User: The target is a bacterial plasmid stabilization protein.

Target sequence: MYKIIFTNASFKDIEKLDKKIRGKIITELTSLSRSPLDFKRDIKKLKGVDKNIYRLRVGEFRIIYFLSDIKLIVLRIIDRKDLVKIINAMKLN

Starting nanobody binder, numbered sequentially along the chain: DVQLQESGGGLVQAGGSLRLSCAASGSLLDASIVGWWRQAPGKEREFVARILFSAITDLADSVKGRFTISIDSAENTLALQMNRLKPEDTAVYYCFAYRKRDYWGQGTQVTVSS

This is the structural model for those sequences.
């Protein structure tokens, strides 16, 4: 079972969300922490980076996270539209 | 909107060091990508170093072990420490940030002489 760690950035991201969405995200992260390598439909690896960065889909939100040893490190919680723009920007040479 | 201003470029002998700085008018920690690109005369702009999601460092193979990228959140600046410089590092270095759209600085010249 992985330990869930929020960065300062992701902690601010989740604090901005309404209680109902925040609760759903925490529930999904808790479920993910028990089986983090079971790549179901809601999980994808982000391409174009050296490290293994993943996104978890929860409604309109995407949780950007990274696995290290027994830690699930939540990097950001962002809107799906923002993730599309970020992926496009990551393709810059 | 974000304004980016580079500084720290100059002329240095091979083997030397330079530290580039990029001041930003908006919070760099809110940007999903911040980084440095460079362009040598007659070549296309190429990736040097970036920080993704305020946490993940990504460096071009040609600079790994020589360059270090960091954010000073107190000063809201992006830094590129360049060590063991080579003539092939000669280029204009551009600061870049992505926050909903692309933002580029004006560039700073780095010239490495033999």
């Amino acid at each position: 079972m992985y330990k869930i760690i929020f960065t300062n950035a992701s902690f601010k991201d989740i604090e901005k969300l309404d209680k109902k969405i925040r609760g759903k995200i925490i529930t999904e992260l808790t479920s993910l922490s028990r089986s983090p390598l079971d790549f179901k439909r809601d999980i994808k690896k982000l391409k174009g980076v050296d490290k293994n960065i993943y996104r978890l889909r929860v409604g309109e939100f995407r949780i950007i996270y990274f696995l290290s040893d027994i830690k699930l490190i939540v990097l950001r919680i962002i809107d799906r539209k923002d993730l599309v723009k970020i992926i496009n920007a990551m393709k810059l040479n | 909107d974000v304004q980016l201003q580079e500084s720290g470029g100059g002329l240095v002998q091979a083997g030397g060091s330079l530290r580039l700085s990029c001041a930003a008018s908006g919070s760099l920690l809110d940007a999903s990508i911040v980084g440095w690109w460079r362009q040598a005369p007659g070549k296309e702009r190429e990736f040097v170093a970036r920080i993704l999601f305020s946490a993940i460092t990504d460096l071009a193979d040609s600079v790994k072990g020589r360059f270090t990228i960091s954010i000073d959140s107190a000063e809201n600046t992006l830094a590129l420490q360049m060590n063991r410089l080579k003539p092939e590092d000669t280029a204009v270095y551009y600061c870049f940030a992505y926050r909903k759209r692309d933002y580029w600085g004006q560039g700073t010249q780095v010239t490495v002489s033999s």

All structures and outcomes here are computed predictions, with no binding measurements behind them.

State how the F53L substitution alters the interaction between the binder and the target.

Model: The predicted interaction is diminished. The binder's F53, in CDR2, rests against target L46, I64, L75, R76 and I86. With leucine, no reliable pose emerges, perhaps because the smaller side chain cannot span this mostly hydrophobic patch. The starting design remains the running best.

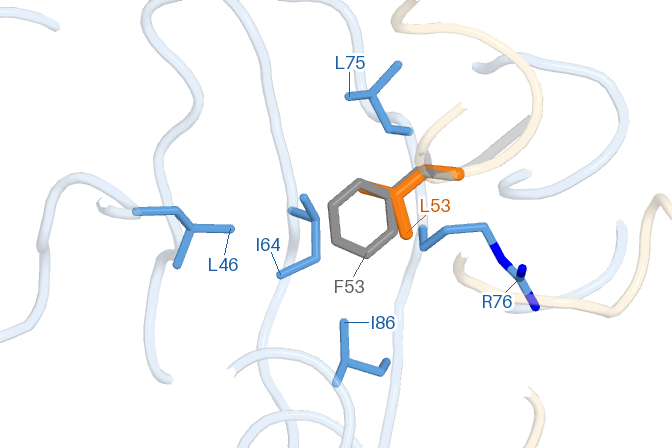
F53L overlaid on the earlier pose near target L46, I64, L75, R76 and I86, with the old side chain gray, the new orange and target residues blue. These views use one predicted model apiece and draw its polar contacts as dashes; only those that persist from model to model count as bonds in the text.

User: I'm deciding whether to order the L29D and S32V variant. Does it bind better or worse than the running best?

Model: Better; predicted binding improves, and both CDR1 substitutions carry forward. L29 has no consistent partner, while D29 grazes target R76. Valine keeps serine's contact with target I86 and adds I78, a sensible hydrophobic match. Binder D30, A31 and S54 gain hydrogen bonds to R76, although binder I33 loses target A89 and M90. Neither substitution can be credited alone.

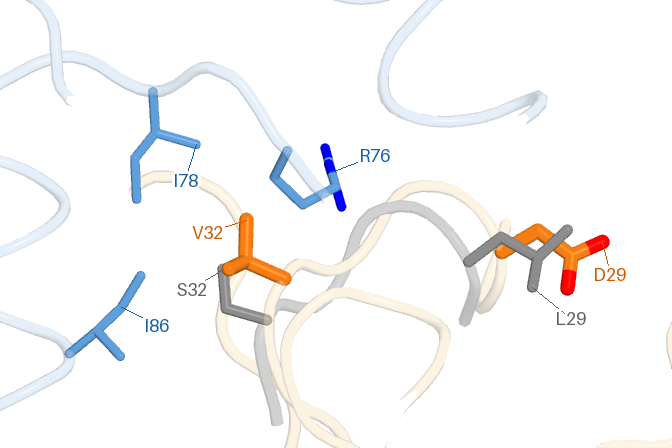
L29D and S32V with target R76, I78 and I86.

User: Does L52Y reduce the binder's affinity for the target?

Model: No, it greatly raises the predicted affinity and joins the running best. In CDR2, L52 touches only target V49. Tyrosine also lies against K51 and M90 and hydrogen-bonds to the M90 backbone, so its ring and hydroxyl may both help. The pose shifts too, returning binder I33 to target A89 and M90 and bringing framework W37 against target L92.

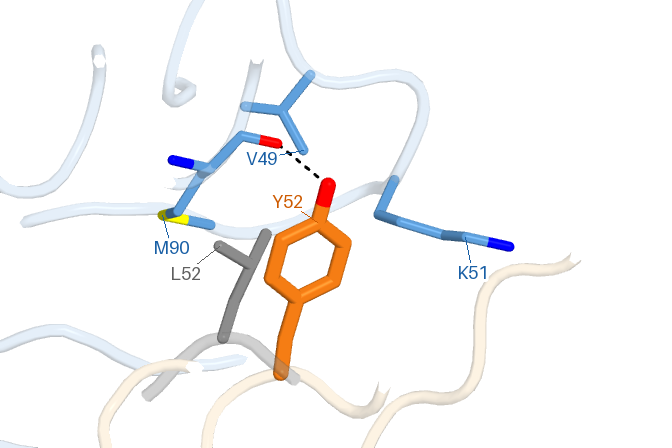
L52Y with target V49, K51 and M90.

User: Is the I56R variant predicted to be the better binder here?

Model: No, it is predicted to be far worse. I56, in CDR2, nestles against target K51, I53 and F66, whereas the arginine variant has no dependable placement. A long, positive side chain probably suits neither the hydrophobic residues nor the neighboring lysine.

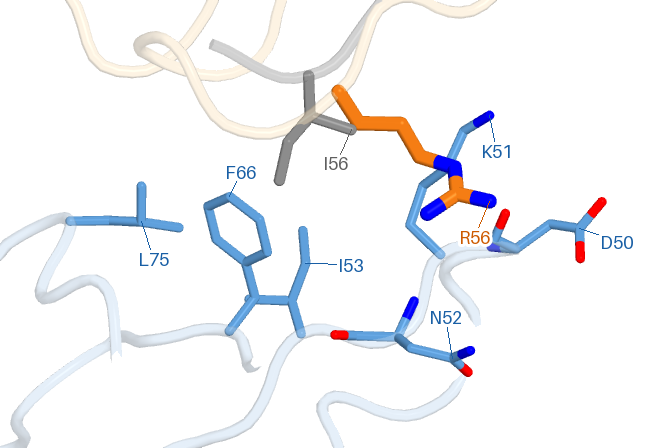
I56R overlaid on the earlier pose near target K51, I53, F66 and L75.

User: Does D58S give this binder better affinity than the running best has?

Model: No, predicted affinity is about equal, so D58 stays. This CDR2 aspartate leans on target K51, while serine hydrogen-bonds to target D50. Binder R50 gains a salt bridge to D50 as binder D30 loses one to target K12, and these exchanges may cancel.

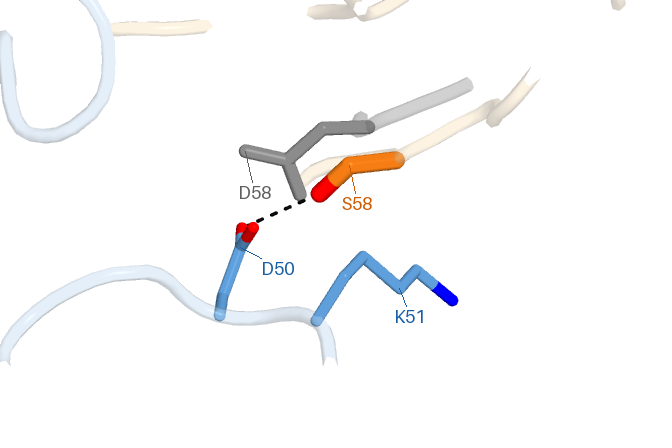
D58S with target D50 and K51.

User: What would you expect if I33E and Y52H were applied together and tested against the target?

Model: Expect much weaker binding, likely. In CDR1, I33 covers target A89 and M90, while Y52 meets V49, K51 and M90. The variant yields no trustworthy pose. Glutamate puts charge on a nonpolar surface and histidine lacks tyrosine's reach, but their effects cannot be separated.

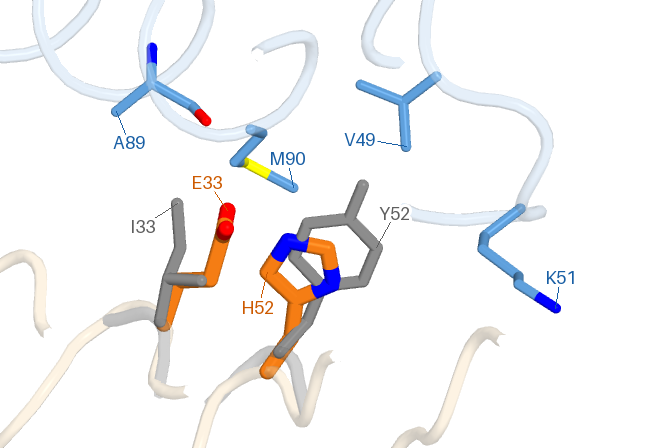
I33E and Y52H overlaid on the earlier pose near target V49, K51, A89 and M90.

User: State how F53T alters the interaction with the target.

Model: The predicted interaction is greatly diminished. The binder's F53 now sits among target I53, I64, L75, R76 and M90. With threonine, the model cannot place the binder confidently, plausibly because a small, polar side chain leaves this patch unfilled.

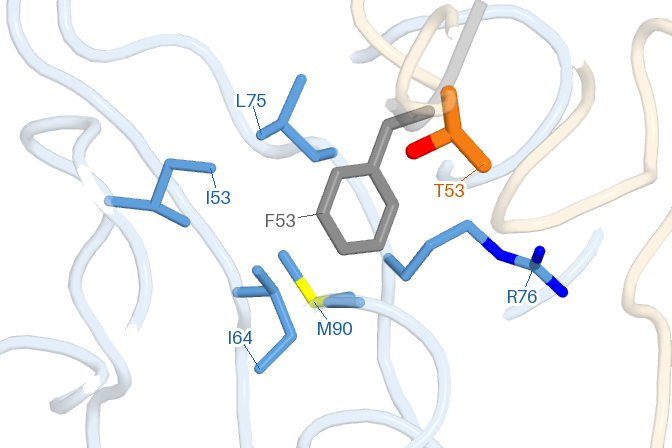
F53T overlaid on the earlier pose near target I53, I64, L75, R76 and M90.

User: I'm considering the Y52Q variant. Does it bind better or worse than the running best?

Model: Much worse; predicted binding drops sharply, and no convincing pose forms. Glutamine can donate a hydrogen bond, as tyrosine does to the target's M90 backbone, but has no ring to lay against V49 and K51. Hydrogen-bonding ability alone seems insufficient.

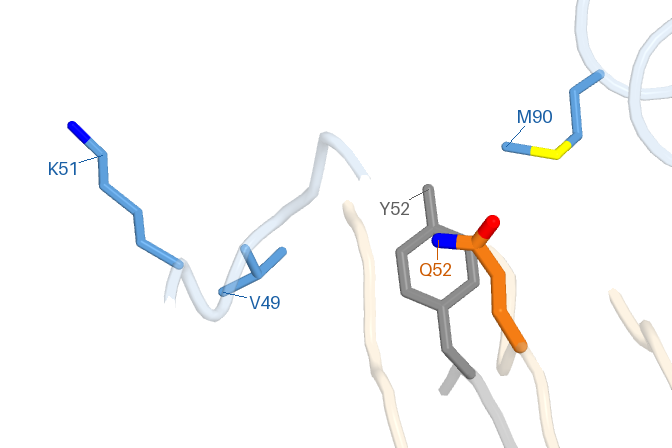
Y52Q with target V49, K51 and M90.

User: Does Y52F reduce the binder's affinity?

Model: Yes, it reduces predicted affinity substantially. Phenylalanine still touches target V49 and M90 but loses the K51 contact and the hydrogen bond to the M90 backbone. Only the hydroxyl is removed, which suggests that this group helps seat the ring.

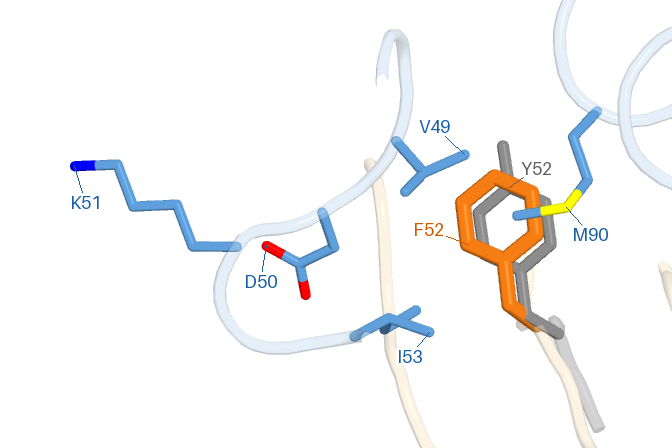
Y52F with target V49, K51 and M90.

User: Is the Y52M variant predicted to be the better binder?

Model: No, predicted far worse. Methionine likewise keeps target V49 and M90 while giving up K51 and the backbone hydrogen bond. Nearby contacts rearrange, with binder I33 trading target A89 for I86. Hydrophobic bulk apparently cannot stand in for tyrosine.

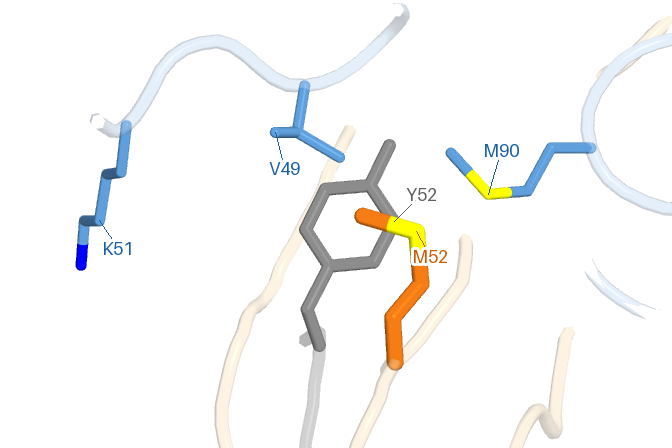
Y52M with target V49, K51 and M90.

User: Do Y52W and D58E together give better affinity than the running best has?

Model: No, much poorer predicted affinity. Y52 and D58 both touch target K51, and with both enlarged the binder's placement becomes uncertain. Tryptophan lacks the hydroxyl and may crowd the site, while glutamate carries the charge farther out. Either or both could be responsible.

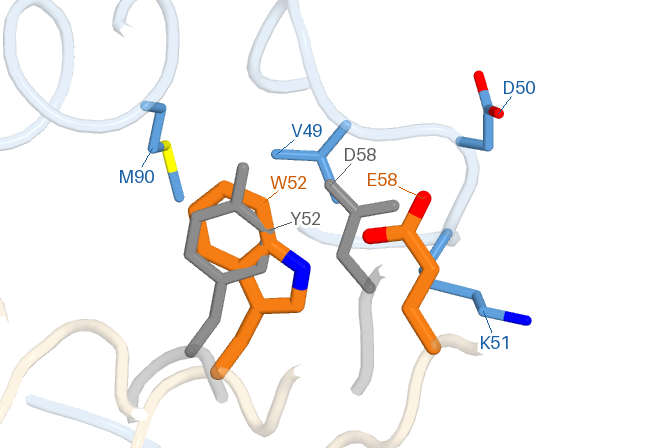
Y52W and D58E with target V49, D50, K51 and M90.

User: What would you expect from F53I?

Model: Expect much weaker binding, probably. Isoleucine is hydrophobic, yet no reliable pose remains to preserve phenylalanine's contacts with target I53, I64, L75, R76 and M90. Taken with leucine and threonine, this suggests that the patch needs a broad, flat ring.

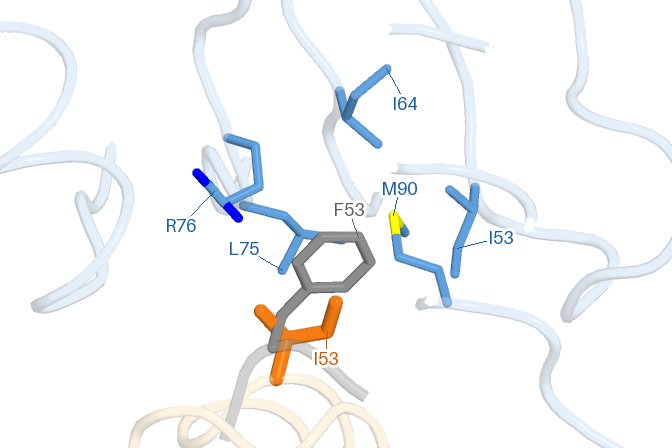
F53I overlaid on the earlier pose near target I53, I64, L75, R76 and M90.

User: State how Y98R alters the interaction with the target.

Model: The predicted interaction is enhanced, and R98 enters the running best. In CDR3, Y98 lies against target I86 and A89. Arginine keeps the A89 contact and hydrogen-bonds to the backbones of A89 and K91, near the end of a helix, where exposed carbonyls often welcome a positive group. Binder D29 also gains a hydrogen bond to target N8, while binder D30 loses its bonds to target K12 and R76.

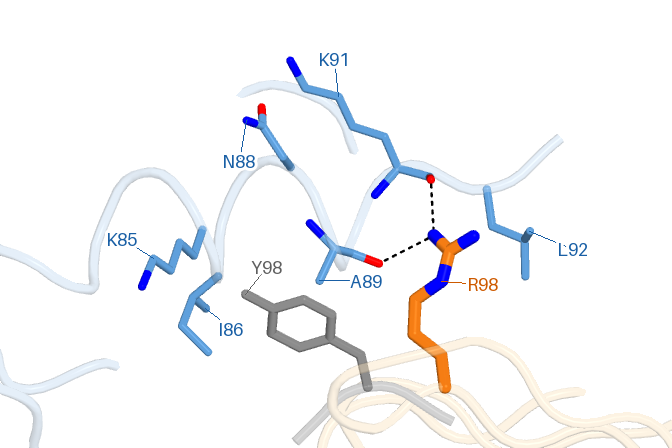
Y98R with target I86, A89 and K91.

User: I'm deciding whether to order R98L. Does it bind better or worse than the running best?

Model: Far worse; predicted binding falls steeply, leaving no dependable pose. Leucine's side chain cannot make arginine's hydrogen bonds to target A89 and K91. It is also shorter than both arginine and tyrosine, so reach may matter alongside polarity.

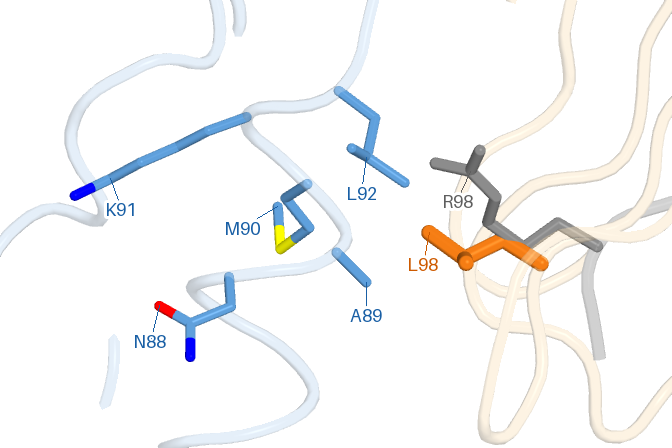
R98L with target A89, M90 and K91.

User: Does I56T reduce the binder's affinity?

Model: Yes, predicted affinity drops greatly. I56 now touches target K51, I53, F66 and L75, while threonine retains only I53 and F66. Framework S73 also loses its hydrogen bond to target N8. Threonine shares isoleucine's branching but is probably too small and polar for this surface.

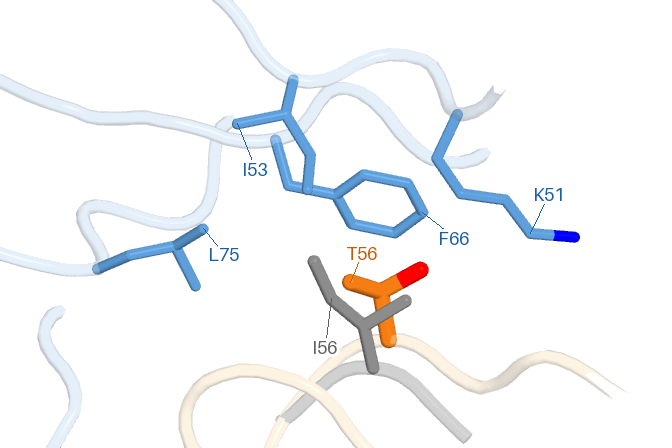
I56T with target K51, I53, F66 and L75.

User: Is the Y52G and A55L variant predicted to be the better binder?

Model: No, it is predicted to be much worse, with no credible placement. Glycine removes the ring that rests on target V49 and K51. A55, in CDR2, only brushes target T7, I73 and L75, and leucine might either fill or crowd that space. The other Y52 substitutions make glycine a likely cause, but leucine's own effect is unknown.

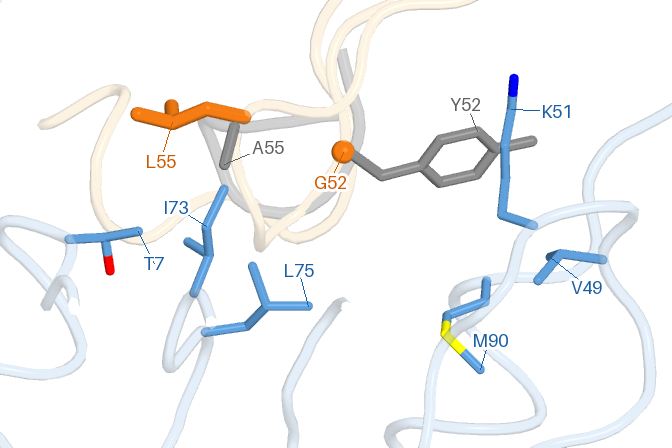
Y52G and A55L overlaid on the earlier pose near target T7, V49, K51, I73, L75 and M90.

User: Does R50I give better affinity than the running best has?

Model: No, far poorer predicted affinity, and the pose becomes uncertain. The binder's R50, in CDR2, only skims target L92, so its contacts do not explain the loss. It might support the surrounding loop or contribute useful charge.

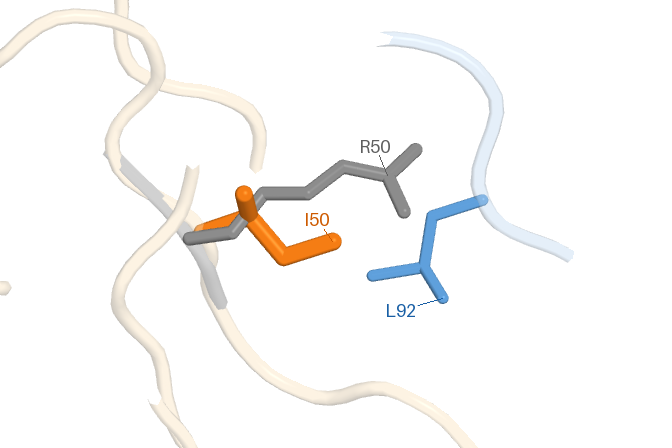
R50I overlaid on the earlier pose near target L92.

User: What would you expect if D58Y were applied?

Model: Expect roughly unchanged binding, so D58 is kept. The aspartate now forms a salt bridge with target K51. Tyrosine instead lies against target D50 and K51 and hydrogen-bonds to their backbones, which may compensate. Meanwhile, binder Y52 regains a hydrogen bond to target M90 that is absent in the running best, and binder F96 loses target L92.

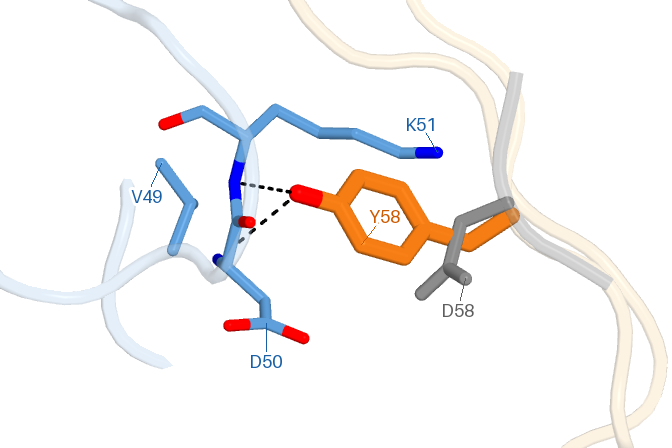
D58Y with target V49, D50 and K51.

User: State how D30S and D58A together alter the interaction with the target.

Model: The predicted interaction is greatly diminished. D30, in CDR1, lightly touches target A9 and R76, and serine grazes only R76. Alanine at 58 loses the salt bridge to target K51 and finds no lasting partner, while binder I56 also loses K51. Removing two negative charges may hurt against this basic target, but neither substitution is isolated.

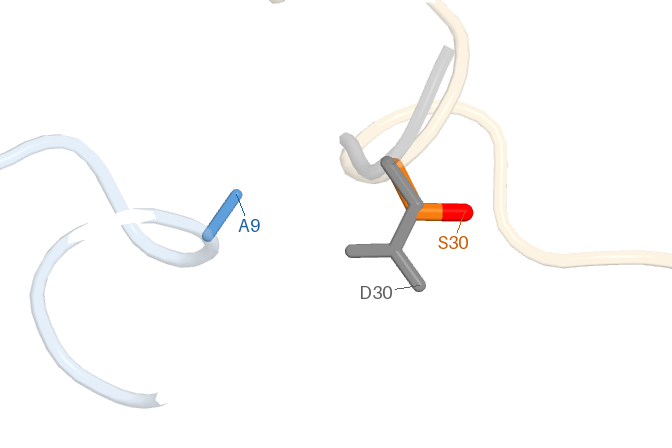
D30S with target A9.

User: Which design is best overall, and what does this target want from a binder?

Model: The best design carries L29D, S32V, L52Y and Y98R. It has a confidently modelled interface and is predicted to bind far better than the start.

Final sequence: DVQLQESGGGLVQAGGSLRLSCAASGSLDDAVIVGWWRQAPGKEREFVARIYFSAITDLADSVKGRFTISIDSAENTLALQMNRLKPEDTAVYYCFARRKRDYWGQGTQVTVSS

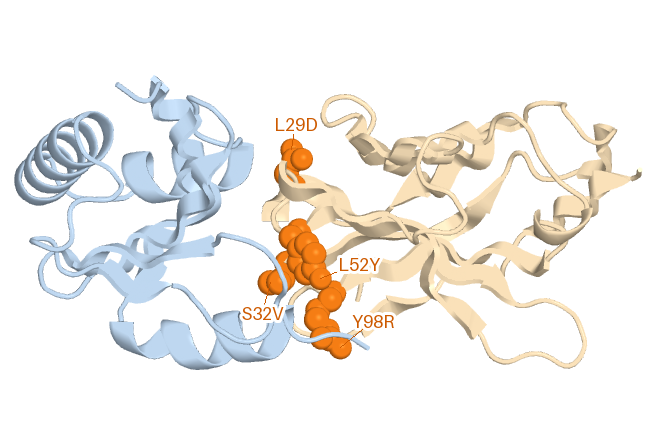
The final complex, with the target pale blue, the binder pale orange and side chains that differ from the start as orange spheres.

The predictions favor a hydrophobic CDR2 core: phenylalanine at 53 against target L75, R76, I86 and M90, and isoleucine at 56 against target K51, I53, F66 and L75. At 52 they favor tyrosine, beside target V49 and K51. Its hydroxyl appears important, although its hydrogen bond to M90 comes and goes and is absent from the final model.

The binder's nonpolar V32, I33, W37 and F96 together cover target A89, M90 and L92. Around them, the predictions favor arginine at 98 for the target backbone at A89 and K91, while binder D29 and S73 hydrogen-bond to target N8. Position 58 is more tolerant, with aspartate, serine and tyrosine each finding a partner at target D50 or K51.

The predictions argue against replacing Y52, shrinking F53, putting polar or charged side chains at 56, exchanging R50 or R98 for aliphatic residues, and combining D30S with D58A.